Designing an antibody against a bacterial Nudix hydrolase domain

A serine on a helix near the end of the target chain is the most distinctive residue of this site, offering both its hydroxyl and its backbone for hydrogen bonding beside a patch of leucines. The target is a bacterial Nudix hydrolase domain-containing protein, and the binder is an antibody Fv. All structures and outcomes here are computed predictions, untested by experiment.

Target sequence: MTPRVSCVFVCHDGGGEILLAKRSVRARDEPGTWDTGAGALEFGETFEQAVTREVGEEYGTAAHAIELLGVRNVLRPGSHWVALVFSVRVERAAVVNGEPHKFDELGWFRLDALPHPLHSQLPASLALLSRPAQG

Starting design: VH: DVQLVESGGGLVQPGGSRKLSCAASGFTLSGYDMHWVRQAPEKGLEWVAYIIMFTDEKYYADTVKGRFTISRDNPKNTLFLQMTSLRSEDTAMYYCARATIKNFELGFIMDVWGAGTTVTVSS VL: DIQLTQSPASLAVSLGQRVTISCRASESLLRRGNNFLQWYQQKPGQPPKLLIYAASNLESGVPARFSGSGSGTDFSLNIHPVEEDDIAMYFCQQNLKLPLTFGGGTKLEIK

Predicted structure:
């Protein structure tokens, strides 16, 4: 069984708010919870290519200022993901729900006023925003 | 509204231990990076430790690593600094500080500080 | 570690004068067009108070007579006109890399 690679993207407006999506009530995993976007890294893609493609698919917009925040080794019963977590700047006015069957709602939130309930993995992804660069 | 109040300072002998508290009000402590910064008498400011928002991931200055532990009790909205193996050079005013985001490209910035609590390490 | 060197260590000026306090970093604080440097004021017997963030942005509630400038390794805090309430220590601080570091401070007095 081989670990899979995911690109998780914390999209922000260049100010103090992040973009979250409310997972469909029909989602198999954690329905109705708020999370970032994410997608599997495809064979032959760079990280930037994968993030740009997934932001376009999920939010209908271009991705700017893509920065790797960190790597999470996510082990759960029956699954193993290496999650690459990125910050991404998007143009707020250009965002649309590109996957309305997967997401019931999109919203913009400050870190001190997040919606509820949160996807179980979201807090750990957001904590990577706080890591300063190591020398 | 937003306030941080430190307590638990005092006189302690070298090699001793002391636990500082920082009570937060007007905001939910777990949603912010929280720091301890100290200032020795008539000296500058030295960053000591911080604990990352949402998780309990922690970082320490080399001068205190292995001796000090930062932690928080989210139900009580309180930050702690457990100090052990205290030395005379640990004598300082200890401040807790909240770090916030102004925008995501600027990093986290310590915007609210408590009034401090003094620890004096002396025989 | 990133060292921050402030100058002067102290100064005394007359009310209404201009003050410039210097902060030099041992390596560039510029990342993707942003400078990771703050200025703090510490009045006698009080904790530090944020004045300027990201080199030049005035914190809400701070008087407009305070301003920050500079980029890369060289930064300045300007106070004009100086008022009696400005008697304090002033510190620069970087948030680019751990450990977070502060300048040695500048003591401002009024003649």

Numbering runs sequentially along each chain, without an antibody scheme. Binder residues are marked VH or VL. Each mutant is made from and compared with the template, the best design so far.

Binding is evaluated for VH aspartate 33 to asparagine, which is predicted to neither help nor hurt. Both side chains hydrogen bond from CDR-H1 to the helix serine, target Ser130, so the charge appears dispensable. VH Asn103 slips off target Gly15, and the template stays.

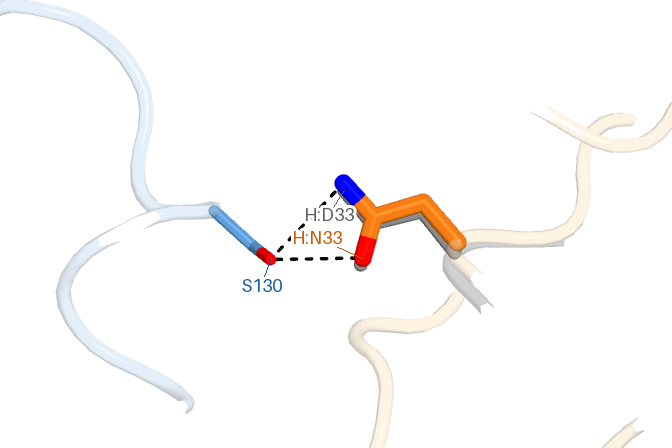
VH aspartate 33 to asparagine beside target Ser130, with the old side chain gray, the new one orange and target residues blue. In every panel, a dashed line is a polar contact in that particular model; only those that persist from model to model count as bonds in the text.

For the VH methionine 53 to leucine mutant, the predicted strength of binding grows. In CDR-H2, methionine lies against target Leu111 and Leu129. Leucine keeps only Leu111, which VH Phe54 now also reaches. A less flexible, branched side chain may settle more readily into this hydrophobic patch. The mutant becomes the template.

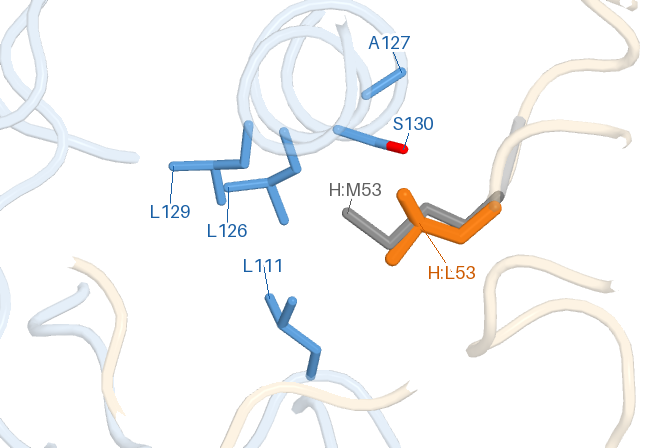
VH methionine 53 to leucine, with target Leu111, Leu126, Ala127, Leu129 and Ser130.

VH aspartate 33 to asparagine, now alongside VH Leu53: predicted binding holds steady. The hydrogen bond to target Ser130 again survives, while VH Phe54 leaves target Leu111. A neutral partner seems to serve the serine equally well, and the template is unchanged.

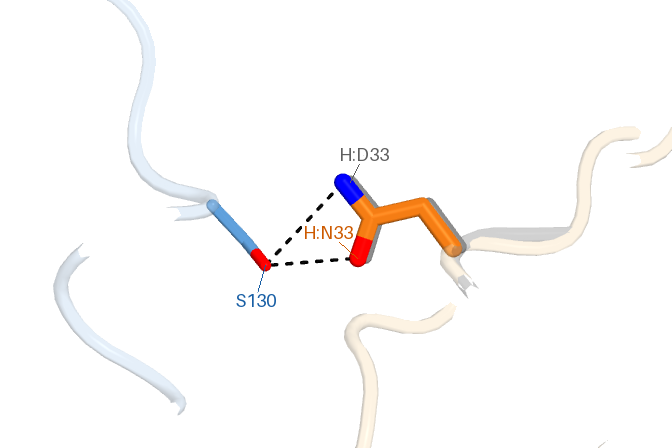
VH aspartate 33 to asparagine, with target Ser130.

Next comes VH isoleucine 52 to glutamate, which is predicted to hurt binding. Isoleucine rests on target Ala127 and Ser130. Glutamate keeps Ala127, loses Ser130 and forms a salt bridge with target Arg131, while CDR-L3 gains contacts with target Ala133 and Gln134. These gains probably fail to repay the cost of replacing a nonpolar group with a charge against the helix. Isoleucine stays.

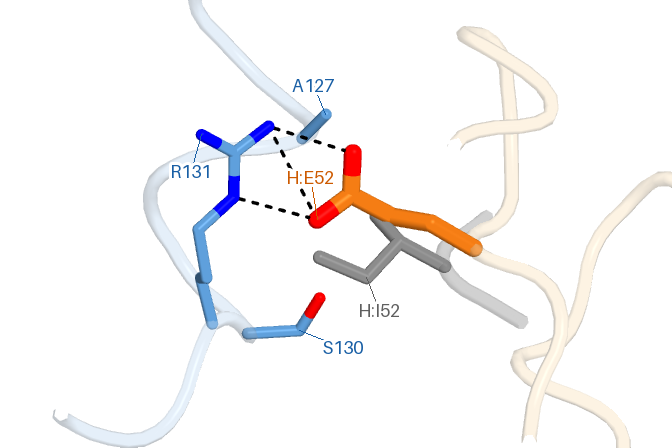
VH isoleucine 52 to glutamate, with target Ala127, Ser130 and Arg131.

For the mutant combining VH glycine 31 to tryptophan, isoleucine 101 to tyrosine and lysine 102 to threonine, predicted binding shrinks sharply. The original residues only graze the target. VH Trp31 now meets target Asp112 and VH Tyr101 meets target Leu111, while VH Thr102 remains peripheral. However, VH Leu53 and Phe54 lose target Leu111, and VH Ile52 shifts from target Ser130 to Arg131. The new rings may crowd CDR-H2, but no single substitution can be blamed. None is kept.

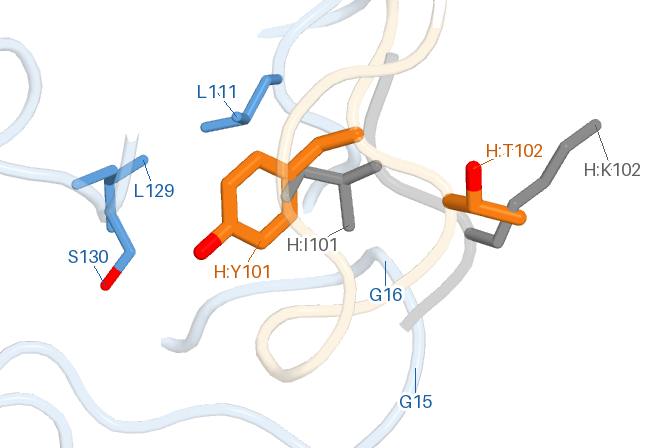
VH isoleucine 101 to tyrosine and lysine 102 to threonine, with target Gly15, Gly16, Leu111, Leu129 and Ser130.

VH tyrosine 50 to phenylalanine: predicted binding stays level with the template. Removing the hydroxyl removes a hydrogen bond to the backbone of target Ser130, and the ring lies against target Pro132 instead. Ring packing on proline plausibly offsets the loss. The template retains tyrosine.

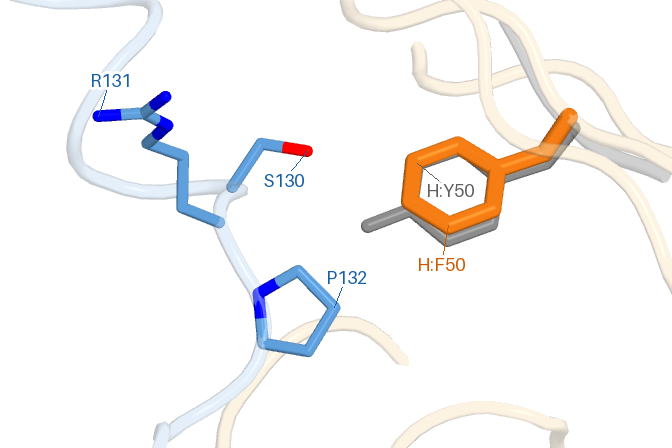
VH tyrosine 50 to phenylalanine, with target Ser130, Arg131 and Pro132.

Binding is evaluated for VH phenylalanine 54 to arginine with VL lysine 97 to methionine and leucine 98 to valine, which together are predicted to hurt it badly. Phenylalanine nestles among target Leu111, Leu114, Pro123 and Leu126. Arginine keeps Leu114 and hydrogen bonds to the Leu111 backbone but abandons the helix, and VH Thr55 loses target Ala127. In CDR-L3, VL position 97 remains marginal, while VL Val98 keeps target Pro132 and adds Ala133 and Gln134. A charge in the hydrophobic pocket is the likeliest cause, though it is not tested alone. All three are dropped.

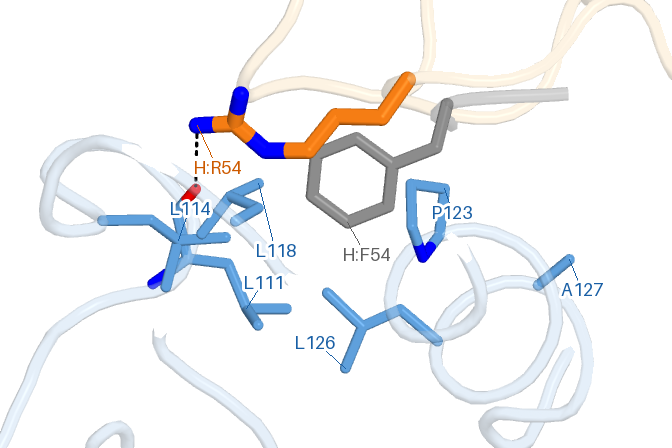
VH phenylalanine 54 to arginine, with target Leu111, Leu114, Leu118, Pro123, Leu126 and Ala127.

For the VH tyrosine 32 to tryptophan mutant, the modelled strength of binding falls. Tyrosine both touches target Asp112 and hydrogen bonds to it, whereas tryptophan only touches it. Despite new CDR-H2 contacts with target Arg131 and Pro132, VH Leu53 and Phe54 lose target Leu111, and the salt bridge from VH Glu105 to target Arg89 breaks. The larger ring seems to unsettle the wider interface, so tyrosine stays.

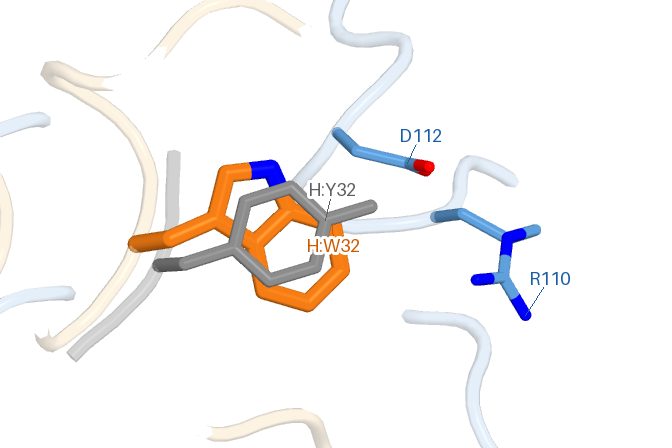
VH tyrosine 32 to tryptophan, with target Arg110 and Asp112.

VH aspartate 33 to tyrosine, phenylalanine 54 to arginine and phenylalanine 108 to glutamate: predicted binding deteriorates severely. The complex cannot be modelled reliably, so there are no new contacts to read. In the template, VH Phe108 covers target Leu129 and Ser130 from CDR-H3. Charging it and VH Phe54 together plausibly ruins the hydrophobic fit. The mutant is discarded.

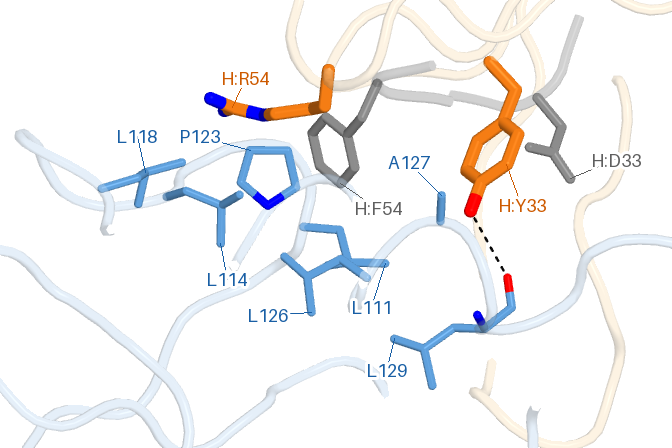
VH phenylalanine 54 to arginine and aspartate 33 to tyrosine, with target Leu111, Leu114, Leu118, Pro123, Leu126, Ala127 and Leu129.

Next come VH aspartate 33 to alanine, tyrosine 50 to methionine and phenylalanine 54 to arginine, which are predicted to hurt binding greatly. Again the placement of the antibody is uncertain. Alanine and methionine lack the groups that hydrogen bond to target Ser130, and the pocket loses its ring, but these effects cannot be separated. The template stands.

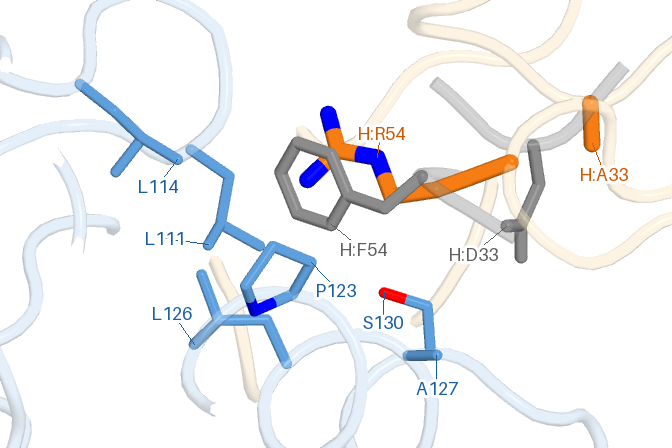
VH phenylalanine 54 to arginine and aspartate 33 to alanine, with target Leu111, Leu114, Pro123, Leu126, Ala127 and Ser130.

For the VH glycine 31 to threonine mutant, predicted binding strengthens. Glycine only brushes target Leu111, whereas threonine rests on target Asp112, and VH Glu57 adds packing against its salt bridge partner, target Arg131. A small polar side chain appears to fill the space without crowding it. This becomes the template.

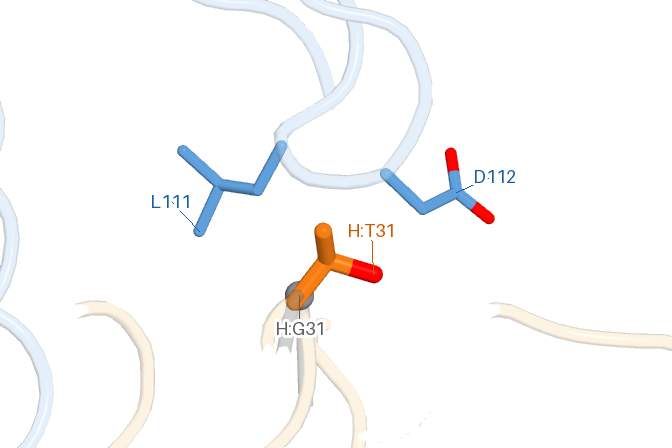
VH glycine 31 to threonine, with target Leu111 and Asp112.

VH aspartate 33 to glutamate and isoleucine 101 to threonine, with VL leucine 98 to valine: predicted binding improves over the template. The direct contacts change little. VH Glu33 still hydrogen bonds to target Ser130, VH Thr101 stays at the fringe, and VL Val98 still meets target Pro132. Nearby, VH Leu53 gains target Ala127 and Ser130, and VH Phe54 gains Ala127. This suggests that CDR-H2 sits more snugly on the helix, though the credit cannot be divided. All three are carried forward.

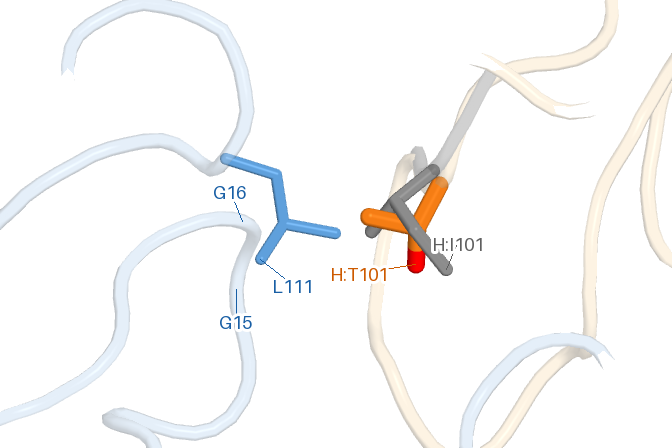
VH isoleucine 101 to threonine, with target Gly15, Gly16 and Leu111.

Binding is evaluated for VH threonine 31 to tryptophan, which is predicted to hurt it. Both residues touch target Asp112, but VL Arg31 and Arg32 lose hydrogen bonds to the backbones of target Gln134 and Ile66, respectively. Local contacts do not explain this distant effect, although the bulk may tilt the antibody. Threonine stays.

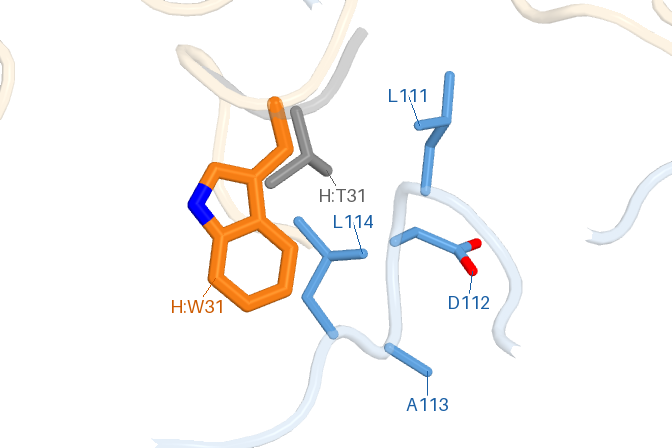
VH threonine 31 to tryptophan, with target Leu111, Asp112, Ala113 and Leu114.

For the VL arginine 31 to lysine mutant, the predicted strength of binding persists. From CDR-L1, arginine forms a salt bridge with target Glu67, touches target Ala133 and hydrogen bonds to the target Gln134 backbone. Lysine keeps only the salt bridge, suggesting that the charge matters most. The template is unchanged.

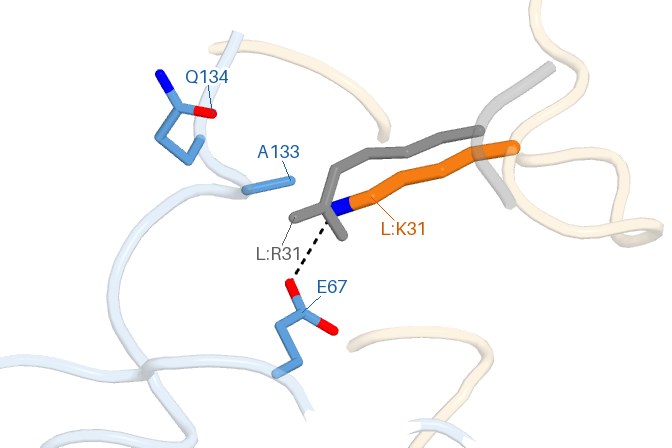
VL arginine 31 to lysine, with target Glu67, Ala133 and Gln134.

VL arginine 31 to valine: predicted binding deteriorates versus the template. Short and uncharged, valine loses the salt bridge to target Glu67 and finds no lasting contact, while VL Arg32 loses its hydrogen bond to target Ile66. Taken with lysine, this points to a need for a long, positive side chain. Arginine stays.

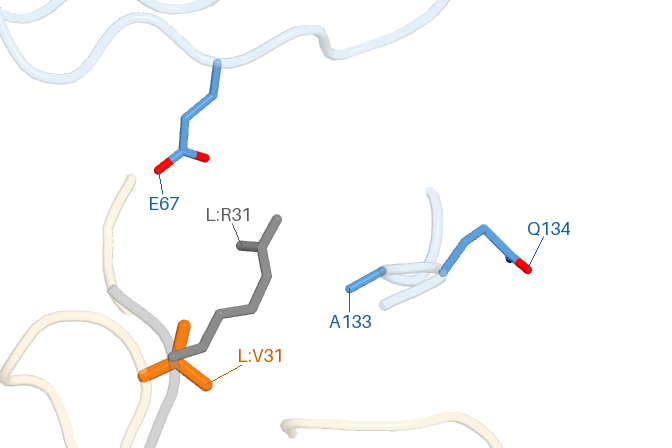
VL arginine 31 to valine, with target Glu67, Ala133 and Gln134.

The best design overall carries VH Thr31, Glu33, Leu53 and Thr101, with VL Val98. Its interface is modelled with confidence, and it is predicted to bind far better than the starting design.

Final design: VH: DVQLVESGGGLVQPGGSRKLSCAASGFTLSTYEMHWVRQAPEKGLEWVAYIILFTDEKYYADTVKGRFTISRDNPKNTLFLQMTSLRSEDTAMYYCARATTKNFELGFIMDVWGAGTTVTVSS VL: DIQLTQSPASLAVSLGQRVTISCRASESLLRRGNNFLQWYQQKPGQPPKLLIYAASNLESGVPARFSGSGSGTDFSLNIHPVEEDDIAMYFCQQNLKVPLTFGGGTKLEIK

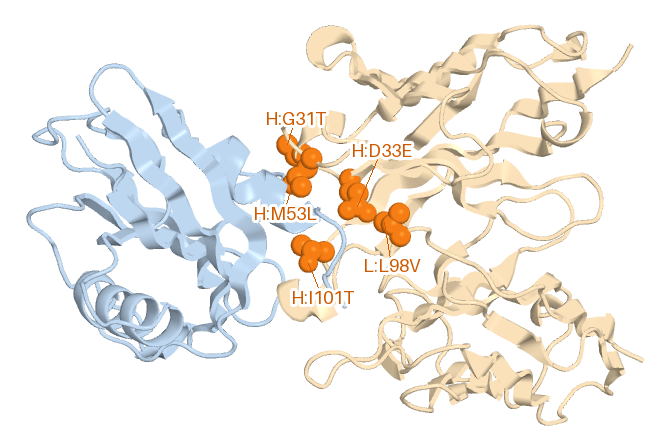
The final complex, with the target pale blue, the binder pale orange and side chains that differ from the start as orange spheres.

The predictions favor a hydrophobic center: VH Ile52, Leu53, Phe54 and Phe108 over the target helix and neighboring Leu111 and Leu114. VH Phe104 extends this cover to target His12 and Ile18, though it is never varied. Around the center, they favor a hydrogen bonding partner for target Ser130 at VH 33, an aromatic ring at VH 50, and a small side chain such as threonine at VH 31 with tyrosine at VH 32 facing target Asp112. At the rim, they favor arginine or lysine at VL 31 for target Glu67. The salt bridges from VH Glu57, VH Glu105 and VL Arg32 are present in both the starting and final designs, but are not tested directly.

The predictions argue against tryptophan at VH 31 or 32, glutamate at VH 52 and valine at VL 31. Charges at VH 54 and 108 also look unfavorable, although that evidence comes only from combined substitutions.